# Reshaping a nanobody against ribosome-binding factor A

The target was ribosome-binding factor A from a Parcubacteria group bacterium, a protein that helps the small ribosomal subunit mature.

Target sequence: MQFQRILRVNELLRKELSRIVLESVELPESVFVTIAQAVSSPDLQHAKIYVTIIPEERSQQALAVLSKNIFEIQQKLNKRLVMRPIPKIEFVMI

Starting nanobody: QVQLVESGGRLVQTGGSLRLSCAASGDTFSIYLMGWFRQAPGKEREFVAAIIRSDGTTYYADSVAGRFTISRDNAKNTVALQMNSLKPEDTAIYYCAAILARRRSNVFDYWGQGTQVTVSS

In silico complex, binder last:
Amino acid sequence: MQFQRILRVNELLRKELSRIVLESVELPESVFVTIAQAVSSPDLQHAKIYVTIIPEERSQQALAVLSKNIFEIQQKLNKRLVMRPIPKIEFVMI
Amino acid sequence: QVQLVESGGRLVQTGGSLRLSCAASGDTFSIYLMGWFRQAPGKEREFVAAIIRSDGTTYYADSVAGRFTISRDNAKNTVALQMNSLKPEDTAIYYCAAILARRRSNVFDYWGQGTQVTVSS
């Protein structure tokens, strides 16, 4: 039961964060981001958000932009999700 | 809303060729970019190739550059992936993906169901 809830939360995070980044985070036109998966802790307090960024040579710069915006991204996520708790997110390169 | 349907995956021999196709339907006017990802068993989904709908600019992963070619047919809202010189490590489920009209960044937000490519040695 809790494992299946965690899997549903992970998919919800992936989908909603994809839309939030698309709509709200300024990145260069030559940079492409994929939210590949989310992995929440068992207590749903934290989640690692694994991203792929193309091209590879721009990936650390783009990850830095995501991390710099994390407070605003988290606030938008919190407003879009009705669940509680909402995991505190961290972007991680694959 | 956009729907993506892949086709063309099958079993091929090492050194062979295969052409994948992806058809988009729905709000296709809004599509900015279409591309291909792949996922081998036990591995993370990885980028393969992408093409911008309007000007045809292409991007390729290093692992497929020179062997794979992405192309588009805007009238049919399709993209194709021509895969040549296939290797066993190209074995994967291939997913079509799309970015709709760019707002602040480019994020692949729409995905197909995938088509299996198996390259035998």

The site ran from a target helix (Ser18 to Ser24) through an acidic loop (Glu26, Glu29) into a strand (Phe32 to Thr34), with Ile54 nearby. Numbering is sequential along each chain and follows no antibody scheme. All structures and outcomes here were computed, not measured.

## Variant 1

In the binder's CDR1, Tyr32His/Leu33Ala replaced a tyrosine hydrogen-bonded to target Glu29 and a leucine resting on target Phe32. The variant was a better predicted binder and became the running best. Histidine kept the hydrogen bond, while alanine made no lasting contact. Binder Ile52 now reached target Phe32, perhaps because the smaller side chains left room.

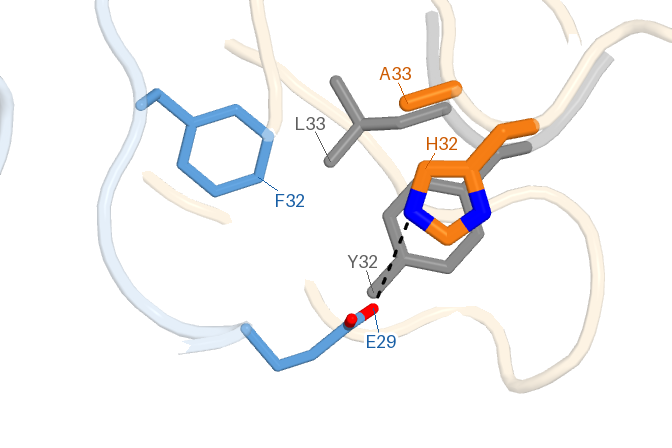
Tyr32His/Leu33Ala beside target Glu29 and Phe32, with old side chains gray, new ones orange and target residues blue. Each close-up shows one of several predicted models, with close polar atoms joined by dashes; the text follows the consensus of the predictions, so the two can differ.

## Variant 2

Ile52Lys/Asp109Leu changed a CDR2 residue touching target Phe32 and a CDR3 residue salt-bridged to target Arg19. The pair was predicted to strengthen binding and was carried forward. Lys52 retained the ring contact and paired with target Glu29, while Leu109 lay against target Ser18 and Arg19. Either the new charge pair or the nonpolar cover on the helix could have been responsible.

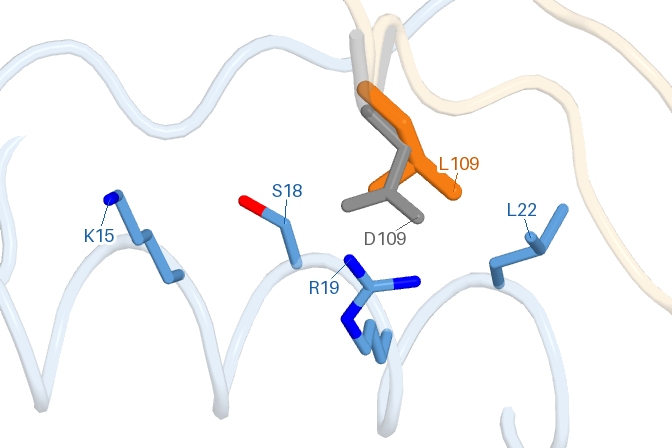
Asp109Leu near target Lys15, Ser18, Arg19 and Leu22.

## Variant 3

Ala33Leu/Leu109Asp restored two starting residues, where alanine had grazed target Phe32 and leucine had covered target Ser18 and Arg19. This was a far poorer predicted binder and was dropped. Leu33 regained the ring, but Asp109 only brushed the helix, without its former salt bridge. Binder Phe108 also left target Phe32, so lost helix packing and crowding at the ring were both plausible causes.

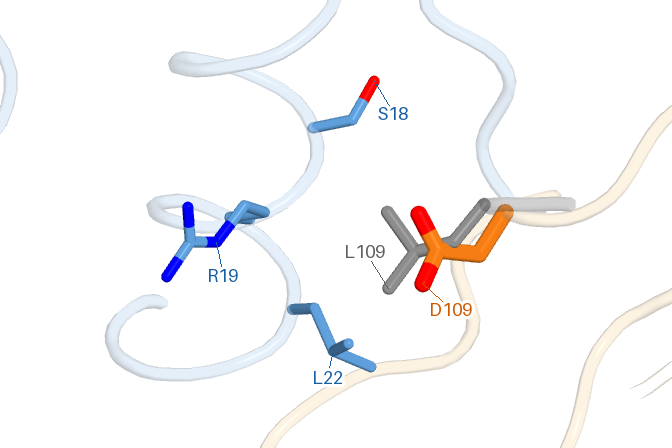
Leu109Asp near target Ser18, Arg19 and Leu22.

## Variant 4

Lys52Tyr/Arg103Ser replaced the lysine contacting target Glu29 and Phe32, and a CDR3 arginine lying against target Leu22 and Glu23. The variant underperformed badly in silico and was set aside. Tyrosine kept only Phe32 and serine only Leu22, while binder Arg102 lost its own salt bridge to Glu29. Removing two positive charges beside an acidic surface may have been costly.

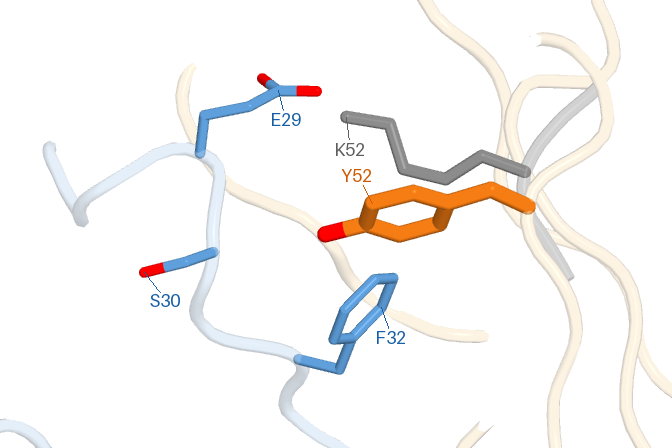
Lys52Tyr near target Glu29, Ser30 and Phe32.

## Variant 5

Ala101Trp/Ser105Arg enlarged two CDR3 residues. The alanine had skimmed target Leu22, while the serine had touched target Leu27 and hydrogen-bonded to the backbone of Val21 and Val25. Predicted binding weakened sharply, and the running best stood. No reliable arrangement of the complex emerged. Arginine was probably too long for the serine's niche, although tryptophan may also have interfered.

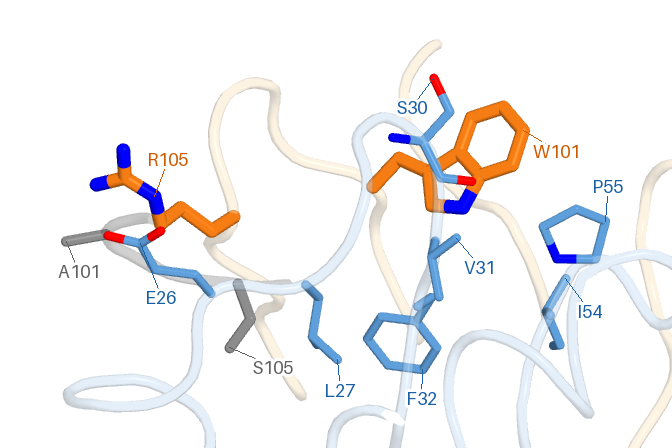
Ala101Trp/Ser105Arg with target Glu26, Leu27, Phe32 and Ile54.

## Variant 6

Ser105Trp/Asn106Phe changed the same serine and its neighbor, which had touched target Phe32 and hydrogen-bonded to the backbone of Glu29, Val31 and Val33. The variant was expected to be a much weaker binder and was discarded. It could not be placed with confidence. Both aromatic side chains added bulk and removed groups that had bonded to the target backbone, so either could have been at fault.

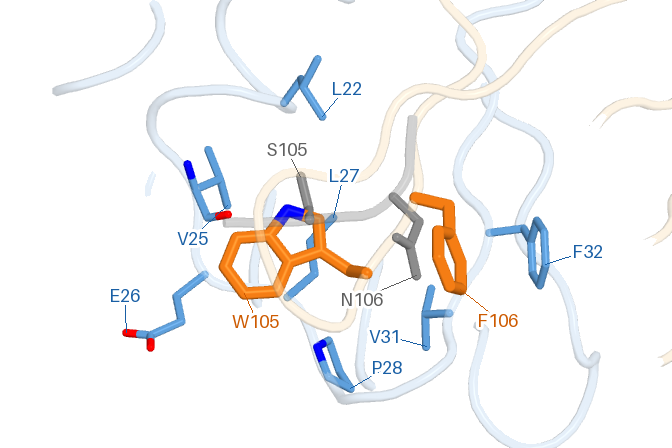
Ser105Trp/Asn106Phe near target Leu22, Val25, Leu27 and Phe32.

## Variant 7

His32Tyr/Lys52Ser altered two partners of target Glu29, the lysine also touching target Phe32. These swaps were expected to hurt considerably and were not kept. Tyrosine settled against the ring, serine had no steady partner, and binder Arg102 and Arg103 lost contacts along the loop and helix. Binder Arg45 also approached the like-charged target Arg14, suggesting that the nanobody had shifted unfavorably.

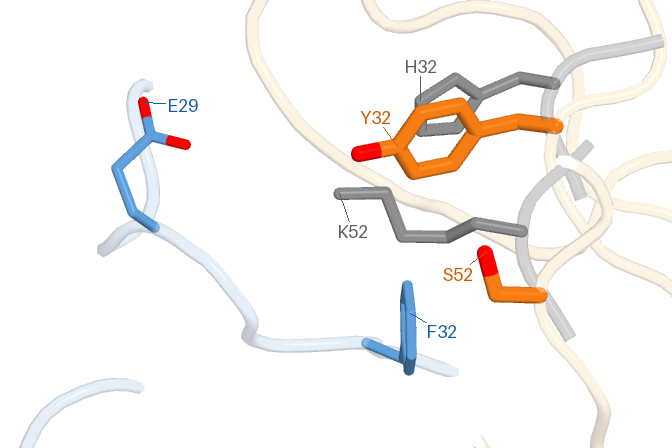
His32Tyr/Lys52Ser beside target Glu29 and Phe32.

## Variant 8

In CDR3, Val107Ile/Tyr110Ser replaced a valine nestled among target Ser18, Val21 and Leu22, and a tyrosine grazing target Arg19. The result was a much poorer predicted binder, leaving the running best unchanged. Isoleucine reached further, to target Val33 and Ile35, but binder His32 and Ser105 each lost hydrogen bonding. The extra methylene may have displaced CDR3, or the missing tyrosine may have supported it.

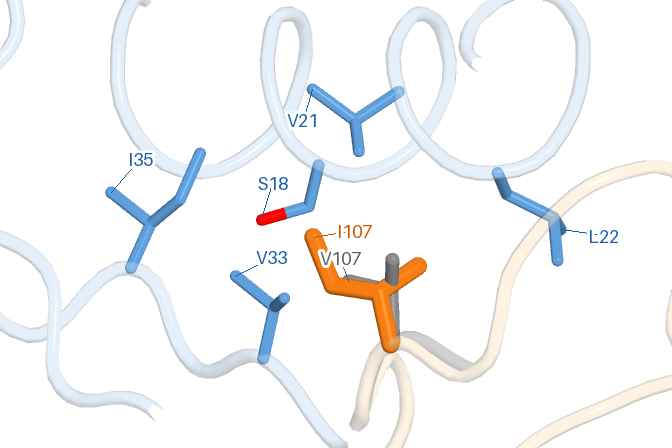
Val107Ile among target Ser18, Val21, Leu22, Val33 and Ile35.

## Variant 9

Tyr59Leu/Arg102Phe changed a CDR2 tyrosine lying on target Phe32 and Ile54, and an arginine bonded to target Glu29 and the Leu27 backbone. The variant fell far behind in silico and was abandoned. Leucine preserved the tyrosine's partners, whereas phenylalanine found none. The arginine was therefore the likelier loss, since a nonpolar ring could supply neither its charge nor its hydrogen bonding.

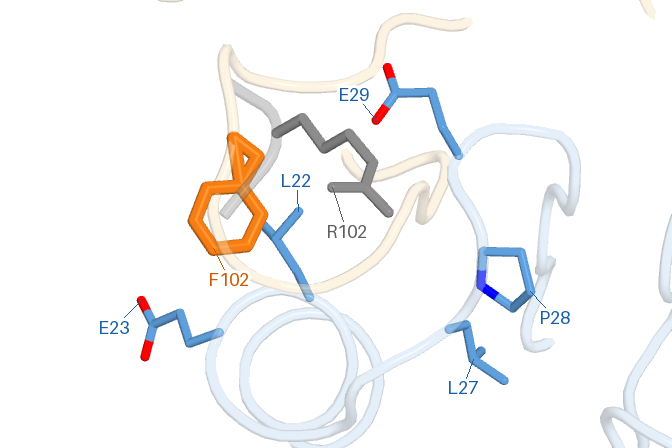
Arg102Phe near target Leu27, Pro28 and Glu29.

## Variant 10

Tyr59Leu/Arg102Leu/Arg103Leu/Ser105Pro revisited the contact with target Phe32 and Ile54, along with three CDR3 residues lining the helix end and acidic loop. Together they were predicted to weaken binding greatly and were rejected. The binding position became uncertain. Lost positive charge and proline's inability to donate hydrogen bonds were both reasonable suspects.

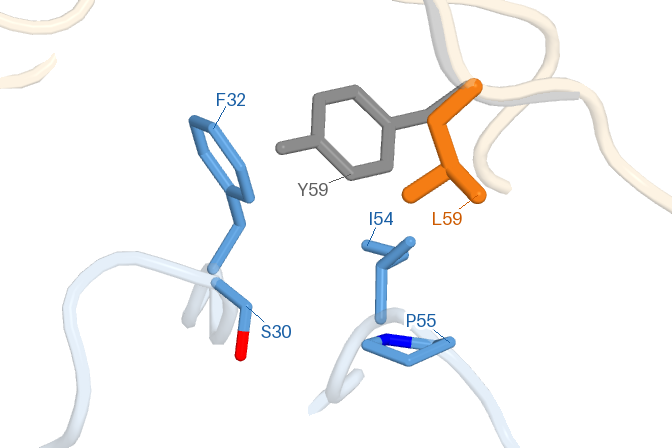
Tyr59Leu, overlaid on the running best's pose, near target Phe32 and Ile54.

## Variant 11

Arg104Lys/Phe108Ala replaced an arginine stretched along target Glu23 to Glu26, with backbone bonds to Leu22 and Leu27, and a phenylalanine touching target Phe32 and bonded to the Val33 backbone. This variant was expected to be a far weaker binder and was not retained. Lysine held only Glu26 and Leu27. Alanine kept its backbone bond and touched target Thr34, but lost Phe32. Preserving charge and strand pairing apparently did not compensate for smaller contact surfaces.

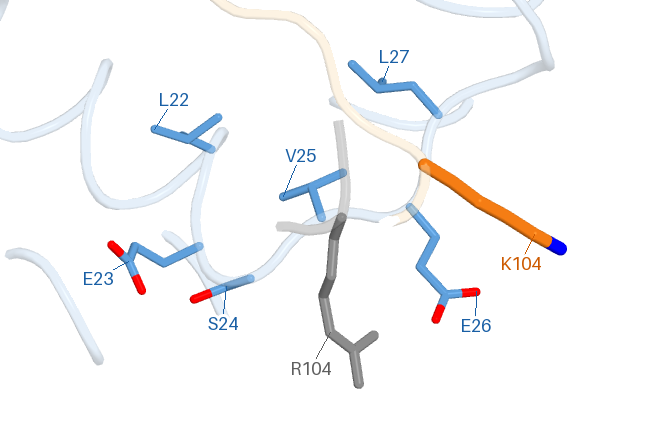
Arg104Lys along target Leu22 to Leu27.

## Variant 12

Met34Val/Ile99Val/Arg103Gln/Asn106Phe combined four swaps. The methionine had no regular target contact, the isoleucine touched target Phe32, and the arginine lay against target Leu22 and Glu23. The asparagine met Phe32 and bonded to the surrounding backbone. The variant outperformed the running best in silico and replaced it.

Binder Val34 remained uninvolved, while Val99 and Gln103 kept their predecessors' partners. Phe106 gave up the asparagine's bonds to target Glu29 and Val31, but lay against Glu29 and Phe32 and stayed bonded to Val33. Binder His32 and Lys52 lost their polar links to Glu29, while Arg102 gained a salt bridge to target Glu26. Better packing around target Phe32 may have outweighed the losses, though no swap was isolated. The tolerance of Phe106 here pointed to Ser105Trp as the likelier problem in variant 6.

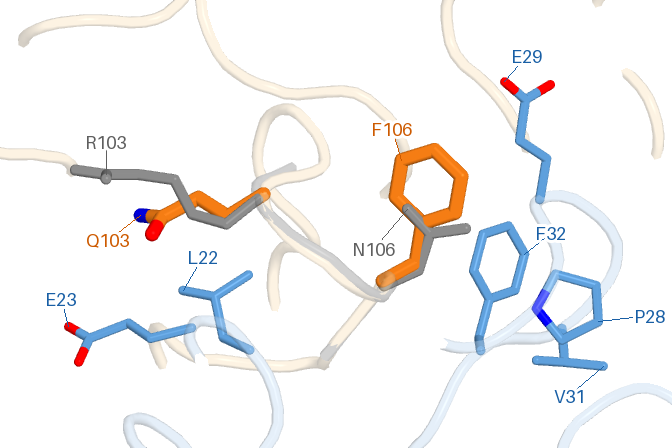
Arg103Gln/Asn106Phe near target Leu22, Glu23, Glu29 and Phe32.

## Variant 13

Lys52Ser/Arg104Tyr/Phe106Met/Phe108Thr changed three residues surrounding target Phe32, plus the arginine running along the loop and now salt-bridged to target Glu26. Predicted binding deteriorated greatly, so the running best remained. No dependable complex was obtained, plausibly because the ring's covering and the loop's anchor were disturbed together.

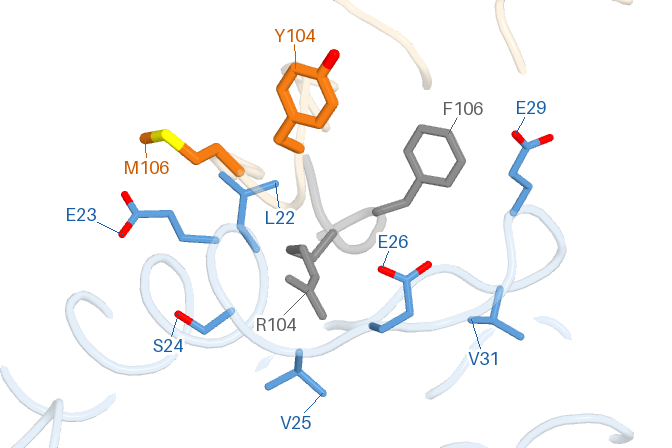
Arg104Tyr/Phe106Met, overlaid on the running best's pose, near target Leu22 to Glu26, Glu29 and Val31.

## Variant 14

Thr28Val/Ala101Arg altered a CDR1 residue with no steady partner and the alanine skimming target Leu22. Predicted binding was essentially unchanged, and the variant was not adopted. Valine found no partner, and arginine likewise only skimmed Leu22. Position 101 apparently had room for a long side chain, which cast more suspicion on Ser105Arg in variant 5.

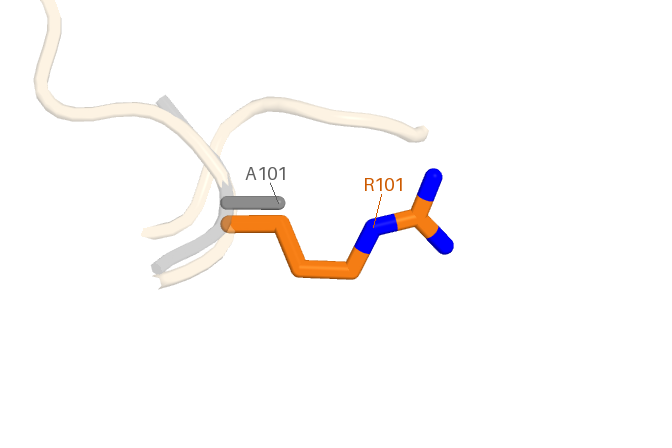
Ala101Arg, with no target residue near enough to draw.

## Variant 15

Lys52Arg/Val107Gly changed the lysine on target Phe32 and the valine seated against target Ser18, Val21 and Leu22. The pair was expected to hurt severely and was discarded. The model found no convincing placement. Because arginine preserved length and charge fairly well, the likelier cause was glycine, which would have emptied a nonpolar niche and loosened CDR3.

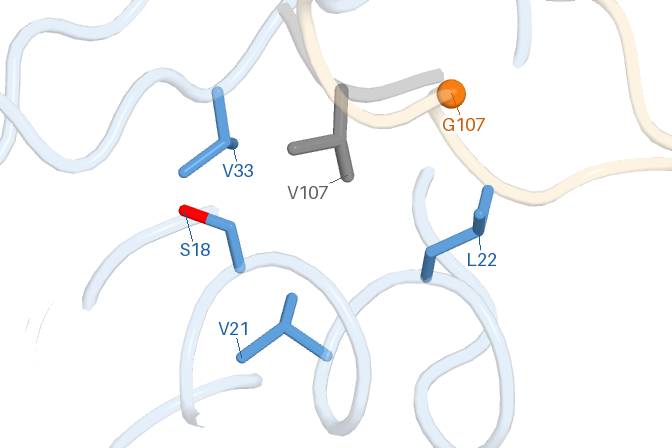
Val107Gly beside target Ser18, Val21, Leu22 and Val33.

## Variant 16

Thr28Val/Phe29Ser replaced two CDR1 residues without lasting target contacts. The variant performed about equally in silico, and the running best was retained. Neither new residue engaged the target, consistent with this stretch lying outside the interface.

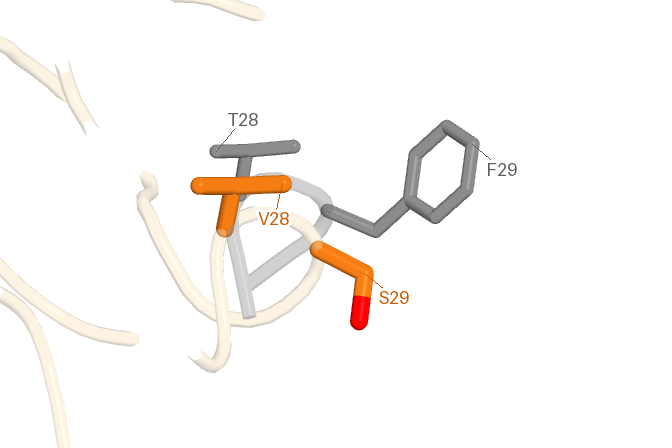
Thr28Val/Phe29Ser, with no target residue within drawing range.

## Variant 17

Arg102Tyr/Val107Asp replaced the arginine engaging target Glu26, Leu27 and Glu29, and the valine against the helix. It was a far poorer predicted binder and was dropped. No trustworthy pose resulted. Burying a carboxylate beside target Val21 and Leu22 was probably costly, as was removing a positive charge from beside the acidic loop.

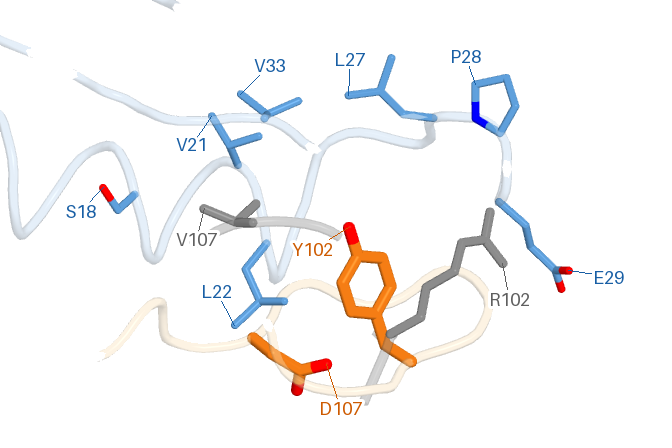
Arg102Tyr/Val107Asp, overlaid on the running best's pose, near target Ser18, Val21, Leu22, Leu27 and Glu29.

## What the target wants from a binder

Variant 12, which included the swaps of variants 1 and 2, was the best overall. It was a far better predicted binder than the start, with a confidently modelled interface.

Final nanobody: QVQLVESGGRLVQTGGSLRLSCAASGDTFSIHAVGWFRQAPGKEREFVAAIKRSDGTTYYADSVAGRFTISRDNAKNTVALQMNSLKPEDTAIYYCAAVLARQRSFVFLYWGQGTQVTVSS

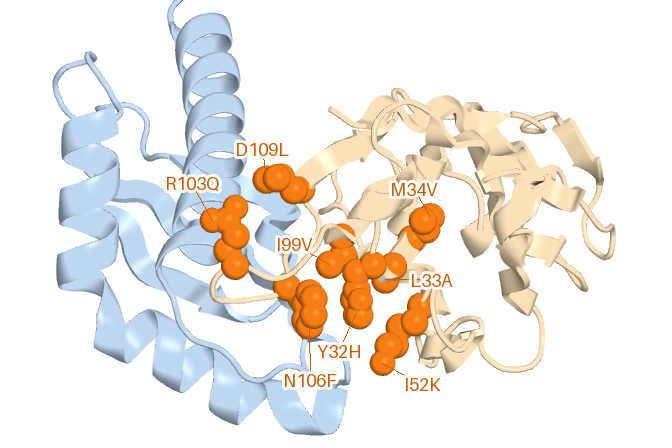
The final complex, with the target pale blue, the binder pale orange and side chains differing from the start as orange spheres.

Swaps always came in groups, so preferences at single positions remain inferences. The predictions favored a CDR3 fitted closely to the target's helix, loop and strand. Binder Arg102 and Arg104 supplied long, positive side chains for the acidic loop, and small, polar Ser105 bonded to its backbone. Val107 filled the nonpolar niche on the helix, with Leu109 alongside. Phe106 and Phe108 paired with the backbone of target Val33 and joined binder His32, Ala33, Lys52, Tyr59 and Val99 around target Phe32.

Binder positions 28, 29 and 101 appeared permissive, and neutral glutamine served at 103. The predictions disfavored variants with bulk or proline at 105, replacement of either loop-binding arginine, serine or tyrosine at 52, a smaller residue at 108, or aspartate at 109. At 107, they favored valine over every alternative tried, whether larger, smaller or charged.